# A nanobody against 5-carboxymethyl-2-hydroxymuconate isomerase

The binder covered a mostly helical surface of 5-carboxymethyl-2-hydroxymuconate isomerase from Pseudoalteromonas. Two stretches of helix and a short piece of loop formed the site, which mixed acidic and neutral polar side chains with an exposed tyrosine.

Target sequence: MSEMHLLDVLHEAAASTQLFDPTTIKSRAMAFKHFKLGNNKCGFVHVQAHIIEGRTVEQKQYLSDTLLQQLETHLPGHYQLSIHIYDLMPQIYRKN

Starting nanobody (VHH): EVQLVESGGGLVQAGGSLRLSCVASGITISNYLMAWYRQPPGNERDWVATIHKDIINYADSVKGRFTVSRDNAKNTLYLQMNSLEPEDTATYYCWDLRYRIWGQGTLVTVSS

Here is the predicted structure of the unmutated complex.
């Protein structure tokens, strides 16, 4: 499974939560050639979602659960998977 | 093979009620994100509601009138539609996020 396929399914999963204006979602991926895990899994995928602050803990859990379920659906159980949601402060965030 | 099959559409008078069903096969619906969308005649598909685990979200236009539920034993997602308005006329679709699968739709026509 390519990084582009994973990116596409995660992008749509984020949009499907209805937490965002879909036109504002920007997604990117990077594969690391060298890594080490403390277990016998064949690799890992970590997702960082940076969102404007103001959502509740429950809404953030909904987002992370949605993304994790999509990863589990598309990556069978030999991968270590994790998601973390980060708040952006609107007072210091700028975009065009 | 994964399938979603909607049913329960029909003609109803304004102010009336309908209950739509989406029967899933090839997948279980419990705890997974599923949604209802609708496509008014000649328009694009609009989001109606989403259920993920116990969290349900509704579009503003249907809040208070529509209720989503699921019956895990029957592997069926429901949309209860009350206080129907002519603007609710559309083909209603069930959608599964996991495989991005749509049902074939069920037509709801609300007459004034």
């Amino acid at each position: 499974m390519s990084e582009m396929h994973l990116l596409d399914v995660l992008h749509e999963a984020a949009a499907s939560t209805q937490l965002f204006d879909p036109t504002t979602i920007k997604s990117r991926a990077m594969a690391f050639k060298h890594f080490k895990l403390g277990n016998n899994k064949c690799g890992f995928v970590h997702v960082q979602a940076h969102i404007i602050e103001g959502r509740t803990v429950e809404q953030k859990q909904y987002l992370s659960d949605t993304l994790l379920q999509q990863l589990e659906t598309h990556l069978p159980g030999h991968y270590q998977l994790s998601i973390h949601i980060y708040d952006l402060m609107p007072q210091i965030y700028r975009k065009n | 093979e994964v399938q979603l099959v909607e049913s329960g559409g029909g003609l109803v008078q304004a102010g009336g009620s309908l209950r739509l069903s989406c029967v899933a096969s090839g997948i279980t619906i419990s705890n997974y994100l599923m949604a209802w969308y609708r496509q008014p005649p000649g328009n694009e598909r609009d989001w109606v509601a989403t259920i993920h685990k116990d969290i349900i979200n509704y579009a503003d236009s249907v809040k208070g009138r529509f209720t989503v539920s699921r019956d895990n034993a029957k592997n069926t997602l429901y949309l209860q539609m009350n206080s129907l308005e002519p603007e609710d006329t559309a083909t209603y679709y069930c959608w599964d996020l996991r495989y991005r699968i749509w049902g074939q739709g069920t037509l709801v026509t609300v007459s004034s």

Every structure and reported effect came from computational prediction, with nothing measured. Residues are numbered sequentially along each chain, without an antibody numbering scheme. Each round made substitutions in the nanobody and compared the result with the parent sequence, meaning the best design up to that point.

## The binder's loops across the helical face

Round 1 tested H52V in CDR2, and predicted affinity decreased. The binder's His52 had rested against the target's Tyr62, Asp65, Thr66 and Gln69, forming hydrogen bonds with the last two. Valine is shorter and has no polar side-chain atoms, so it probably could replace neither the reach nor the bonding of the ring. The variant could not be placed reliably, and His52 stayed.

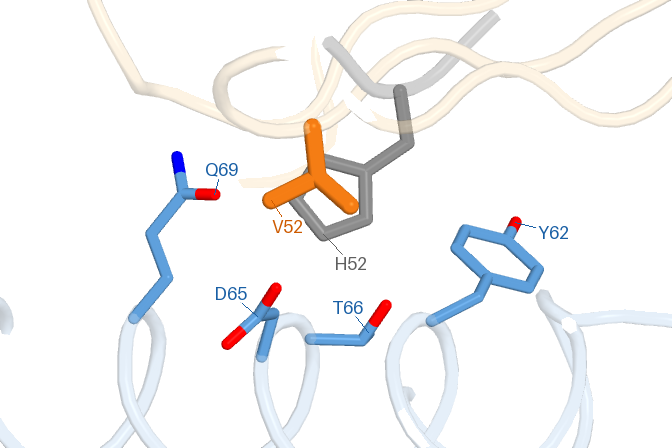
H52V is shown with the old side chain in gray, the new one in orange, and the target's Tyr62, Asp65, Thr66 and Gln69 in blue. In every panel, a dashed line is a polar contact in that particular model; the description keeps to bonds found in a majority of the models.

In round 2, L33E+R100T weakened the modelled interaction. Leu33 in CDR1 had only grazed the target's Ser16, Tyr62, Thr66 and Gln69, while Arg100 in CDR3 had formed salt bridges with its Asp8 and Glu12. Glutamate brought a charge to a neutral patch, and threonine removed one that had acidic partners. Either could have been costly, and no dependable pose emerged. Both were dropped.

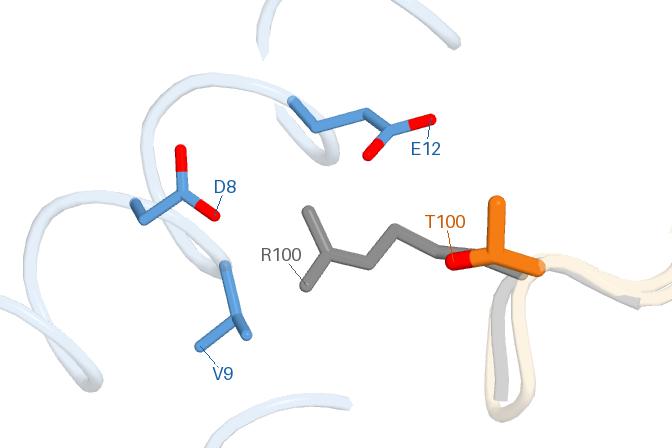
R100T is overlaid on the earlier design's pose, near the target's Asp8, Val9 and Glu12.

Round 3 introduced I55F in CDR2, and predicted affinity rose sharply. Isoleucine had touched only the target's Tyr62, whereas phenylalanine also reached Glu58 and Gln59. A broad, flat ring plausibly suited both the tyrosine and the hydrocarbon portions of those polar side chains. Elsewhere, the binder's Leu33 settled against the target's Ser16, and framework Tyr37 gained a hydrogen bond to its Gln18. The binder's His52 and Trp95 lost contact with the target's Thr66 and Ser16, respectively, but I55F entered the parent sequence despite these losses.

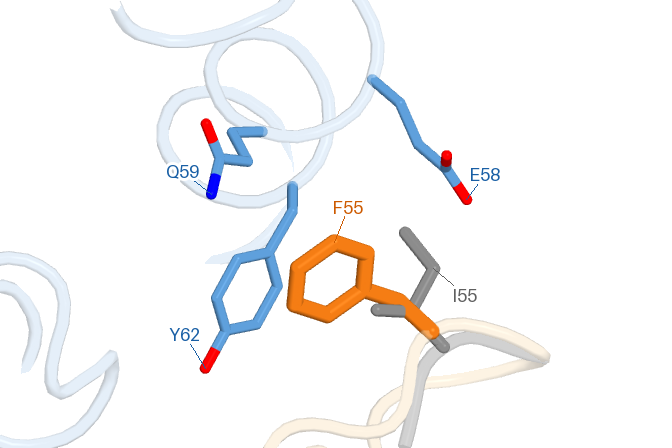
I55F is shown beside the target's Glu58, Gln59 and Tyr62.

## CDR3 and the flank of CDR2

With R98W in round 4, the modelled interaction became much weaker. In this parent, Arg98 of CDR3 had made only glancing contact with the target's Gln70, Thr73 and His74, so the old contacts did little to explain the size of the loss. A rigid indole may have fitted poorly where a flexible, charged chain had been. The variant's placement was uncertain, and arginine was retained.

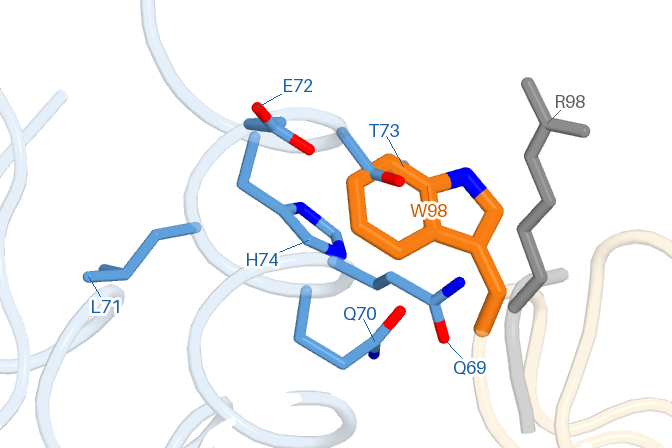
R98W is superimposed on the earlier design's pose, along the target's stretch from Gln69 to His74.

N57H, in round 5, left predicted affinity essentially unchanged. Asn57 in CDR2 had brushed the target's Thr17 and Gln18. Histidine lay against Gln18 and hydrogen-bonded to its backbone, while the binder's Thr50 picked up contact with the target's Tyr62. The added contacts brought no evident benefit, perhaps because an exposed hydrogen bond mostly replaces one to water. The substitution was not kept.

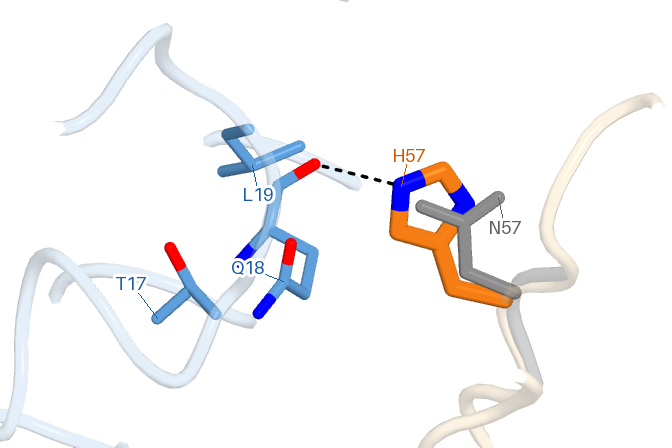
N57H is shown next to the target's Thr17, Gln18 and Leu19.

Round 6 made L97P in CDR3, and predicted affinity fell steeply. Leucine had nestled against the target's Ala13, Ser16 and Gln70, with a backbone hydrogen bond to Gln70. Proline has less reach, restricts the backbone and lacks an amide hydrogen, so it may have disturbed both the packing and the loop's shape. No convincing pose was found, and Leu97 remained.

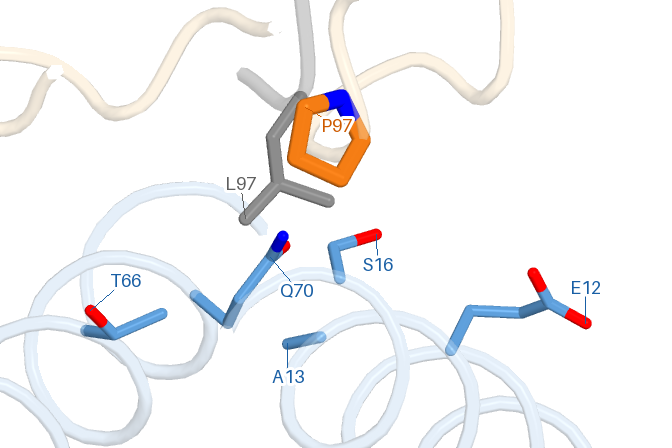
L97P is shown among the target's Glu12, Ala13, Ser16, Thr66 and Gln70.

## CDR1 and CDR3 around the target's Gln69 and Gln70

Round 7 combined Y32F+L33N in CDR1, and the modelled interaction grew stronger. Phe32 leaned on the target's Gln69 as tyrosine had, so that contact did not need the hydroxyl. Position 33 gave up leucine's packing against the target's Ser16, Thr17 and Tyr62 and gained a backbone hydrogen bond to Gln69.

Other contacts shifted too. The binder's Thr50, Trp95 and Arg98 gained packing on the target's Tyr62, Ser16 and Thr73, respectively. The binder's Tyr37 and His52 lost their hydrogen bonds to the target's Gln18 and Gln69, and Trp95 left its Glu12. Neither substitution could be credited alone, and both were carried forward.

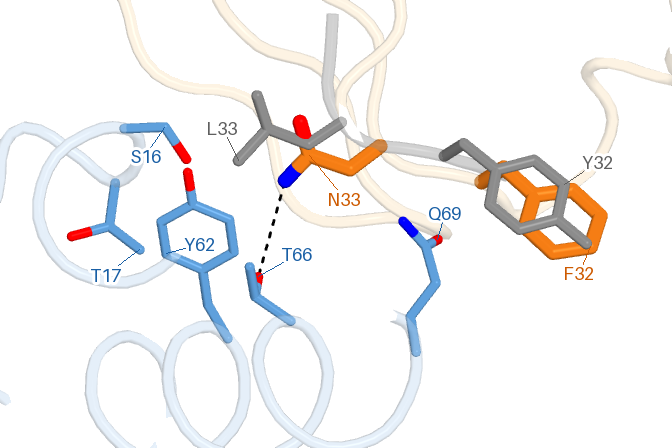
Y32F+L33N is shown facing the target's Ser16, Thr17, Tyr62, Thr66 and Gln69.

L97K followed in round 8, with a large decrease in predicted affinity. The binder's leucine had still been covering the target's Ala13 and Gln70 and bonding to Gln70 through its backbone. Lysine preserves an ordinary backbone, which suggested that the side chain itself mattered, with a charged tip ill suited to lying against alanine. The binding mode was unresolved, and lysine was rejected.

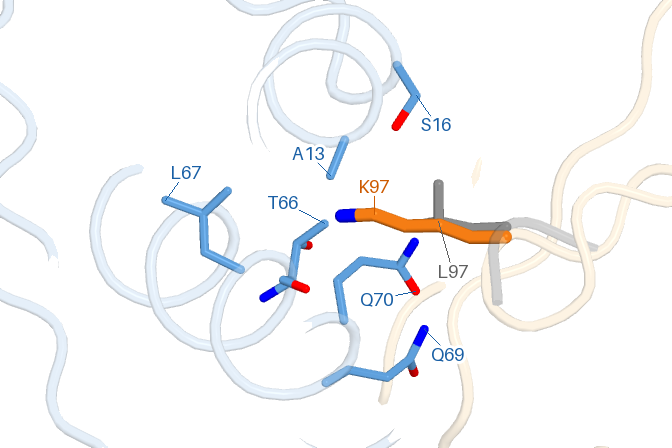
L97K is laid onto the earlier design's pose, near the target's Ala13, Ser16, Thr66 and Gln70.

In round 9, F32L made the modelled interaction far weaker. The binder's Phe32 had a single partner, the target's Gln69, and the leucine variant yielded no trustworthy pose. Since tyrosine and phenylalanine had both made this contact, a flat aromatic face seemed to matter more than hydrophobicity alone, whether for meeting the glutamine or for shaping CDR1. Phe32 was kept.

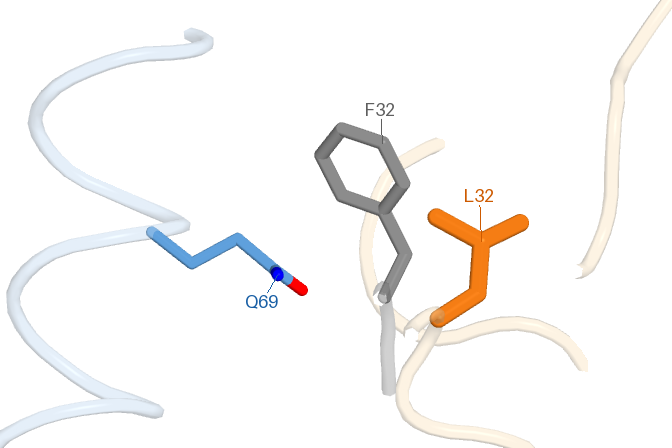
F32L is shown beside the target's Gln69.

Predicted affinity held about steady in round 10, which tested Y99F in CDR3. Both rings rested on the target's Thr73, and the binder's Arg100 gained a salt bridge to the target's Glu12. The tyrosine hydroxyl appeared dispensable, but removing it offered no clear advantage, so the parent sequence kept Tyr99.

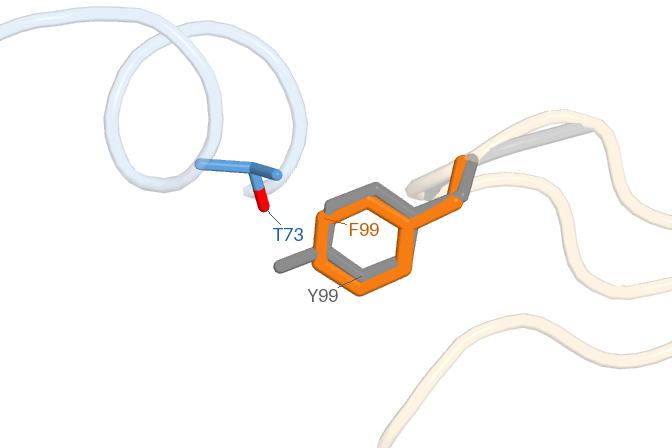
Y99F is shown next to the target's Thr73.

Round 11 made N33F in CDR1, and the modelled interaction strengthened greatly. Asparagine had contributed just the backbone hydrogen bond to the target's Gln69. Phenylalanine preserved that bond and added packing against Ser16, Thr17, Tyr62 and Thr66, spanning the target's two helical stretches. The ring probably filled space that asparagine had left open.

Nearby, the binder's His52 recovered its packing on the target's Thr66 and its hydrogen bonds to Thr66 and Gln69, although Arg100 lost its salt bridge to the target's Asp8. Phe33 joined the parent sequence.

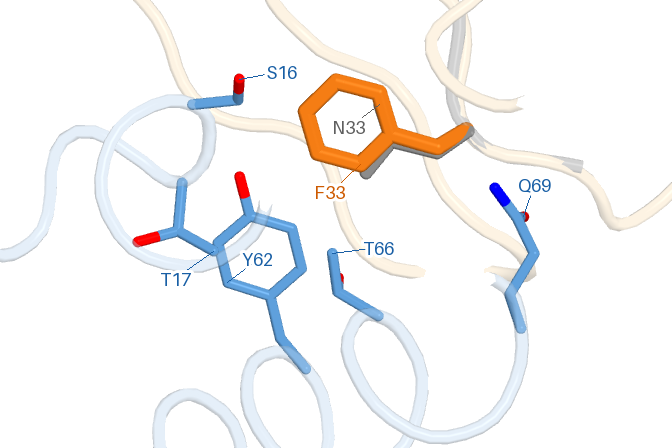
N33F is shown among the target's Ser16, Thr17, Tyr62, Thr66 and Gln69.

## The CDR3 loop along the helices

Y99R, in round 12, lowered predicted affinity substantially. Where the binder's tyrosine had lain on the target's Thr73, arginine found no lasting partner. Neighboring Arg98 also lost its backbone hydrogen bond to the target's His74. The ring may therefore have helped to position this part of CDR3, a role that phenylalanine could apparently fill as well. Tyr99 stayed.

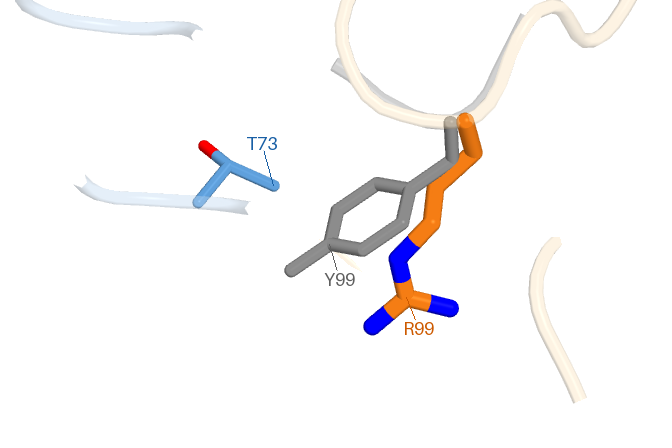
Y99R is shown near the target's Thr73.

Round 13 tried L97W, and the modelled interaction weakened markedly. Leucine's contacts with the target's Ala13 and Gln70 gave way to a complex with no well-defined arrangement. Tryptophan is hydrophobic but much larger and may have crowded the site. Taken with proline and lysine, it suggested a need for a nonpolar side chain of about leucine's size and shape, and Leu97 was retained.

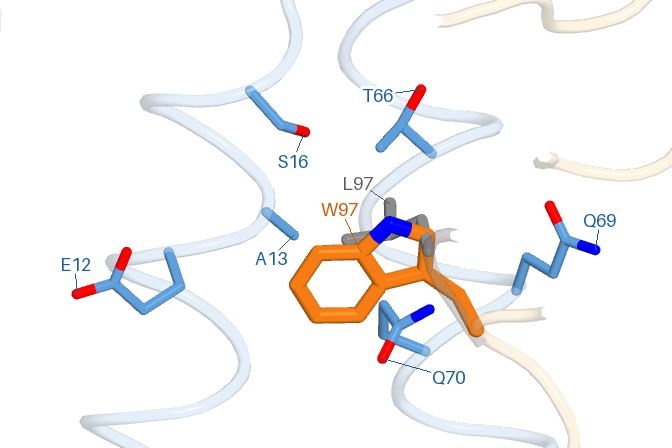
L97W is shown with the target's Ala13, Ser16, Gln70 and neighboring residues.

A large drop in predicted affinity accompanied W95T in round 14. Trp95 in CDR3 had packed only against the target's Ser16, and the threonine variant could not be positioned with confidence. That one contact hardly accounted for the loss, so the indole may also have supported the binder's own loop. The substitution was discarded.

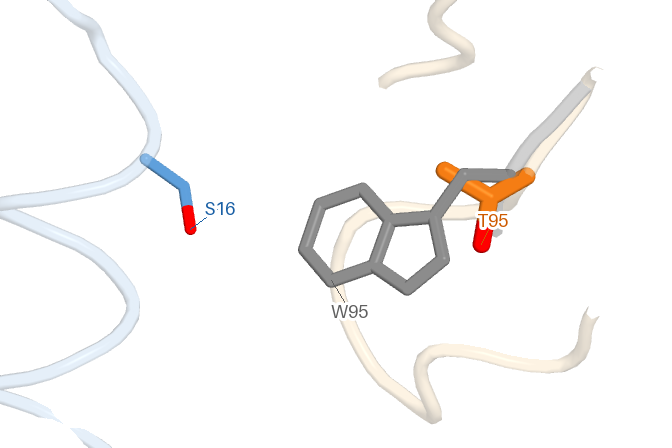
W95T is overlaid on the earlier design's pose, beside the target's Ser16.

## The binder's loops from the target's Tyr62 to His74

Round 15 tested K53H in CDR2, and the modelled interaction was much weaker. The binder's lysine had lain along the target's Asp65 and formed a salt bridge with it. Histidine is shorter and mostly uncharged at neutral pH, so it probably could not sustain that pairing. No reliable pose resulted, and Lys53 remained.

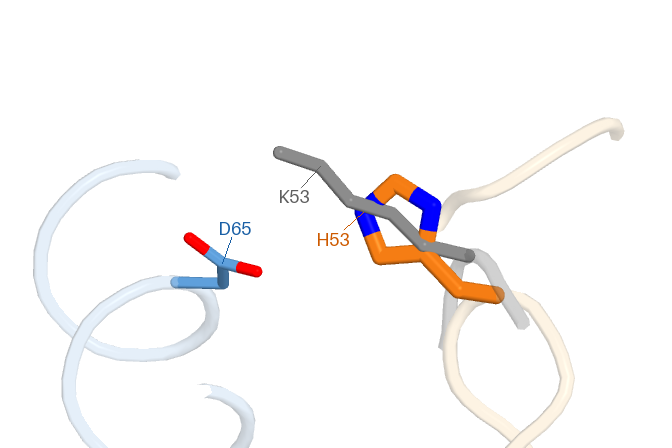
K53H is shown opposite the target's Asp65.

Round 16 paired F33L+F55Y, and predicted affinity decreased greatly. Leu33 in CDR1 still touched the target's Tyr62 and Thr66 but lost Ser16, Thr17 and the backbone hydrogen bond to Gln69. Tyr55 in CDR2 kept phenylalanine's contacts with the target's Glu58, Gln59 and Tyr62. The binder's Phe32 and Arg98 no longer packed against Gln69, though its Asn31 gained a backbone hydrogen bond there, and Arg100 switched its salt bridge from the target's Glu12 to Asp8.

The contact changes pointed toward position 33, but a cost from the new hydroxyl at 55 could not be excluded. Neither substitution was adopted.

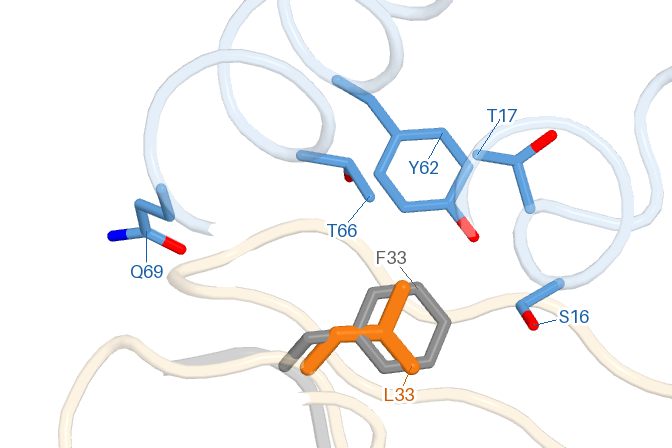
F33L is shown among the target's Ser16, Thr17, Tyr62, Thr66 and Gln69.

With Y99S in round 17, the modelled interaction weakened considerably. Serine offered a hydroxyl but no ring to cover the target's Thr73, and the pose became uncertain. This matched the phenylalanine and arginine results, pointing to the aromatic ring as the useful part of the binder's Tyr99, which was kept.

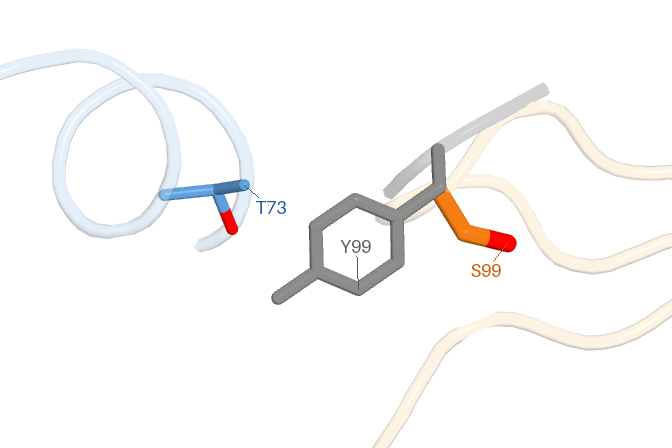
Y99S is superimposed on the earlier design's pose, near the target's Thr73.

Round 18 made R98M in CDR3, and predicted affinity fell a long way. In this parent, arginine had packed against the target's Gln69 and Thr73, with a backbone hydrogen bond to His74. Methionine is also long and flexible, yet it gave no credible pose. As tryptophan had also lost ground, the charged, polar tip may have mattered, although no salt bridge was seen to explain it. Arg98 stayed.

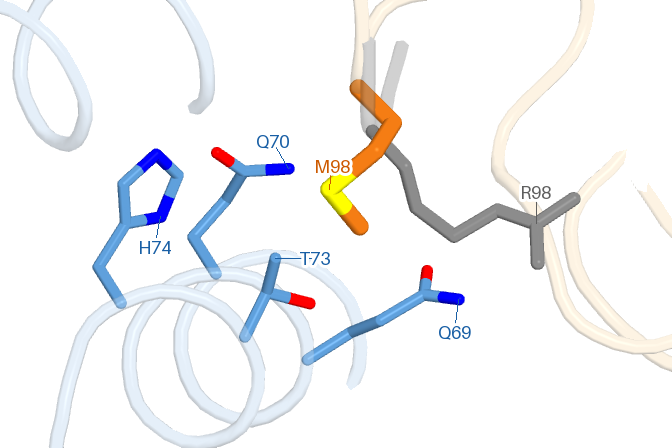
R98M is shown beside the target's Gln69, Gln70, Thr73 and His74.

## The whole interface

The best design was the parent sequence established in round 11, which differed from the start by Y32F+L33F+I55F. Its predicted affinity was far higher than the starting nanobody's, and its interface was modelled with confidence.

Final sequence: EVQLVESGGGLVQAGGSLRLSCVASGITISNFFMAWYRQPPGNERDWVATIHKDFINYADSVKGRFTVSRDNAKNTLYLQMNSLEPEDTATYYCWDLRYRIWGQGTLVTVSS

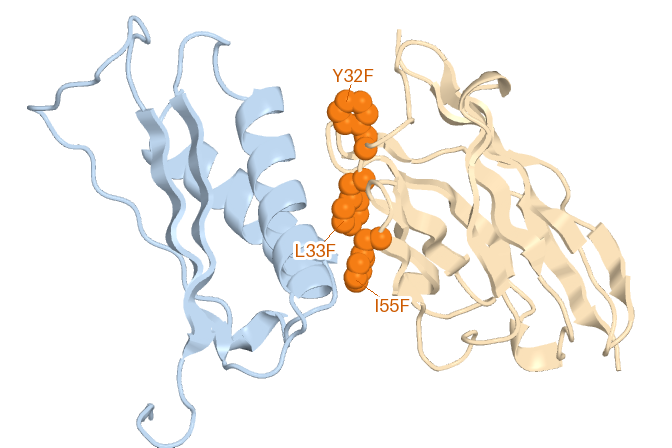
The final complex is shown with the target in pale blue, the binder in pale orange, and the side chains that differ from the start as orange spheres.

The predictions favored aromatic rings laid over this largely polar target. The clearest gains came from the binder's Phe55, covering the target's Glu58, Gln59 and Tyr62, and Phe33, spanning its Ser16, Thr17, Tyr62 and Thr66. Rings were also preferred at binder positions 32, against the target's Gln69, and 99, against its Thr73, while Trp95 was best left beside the target's Ser16.

Among those rings, the predictions favored specific partners: the binder's His52 for hydrogen bonds to the target's Thr66 and Gln69, Lys53 for the charge of its Asp65, and the medium-sized, nonpolar Leu97 for its Ala13 and Gln70. Arginine was preferred at binder position 98, near the target's Thr73 and His74. The binder's Arg100 paired with the target's Glu12, though its contribution was never isolated.

The changes to avoid, by these predictions, were replacing the rings with small or non-aromatic side chains, removing the polar or charged groups at binder positions 52, 53 and 98, and putting proline, a charge or a bulky ring at 97.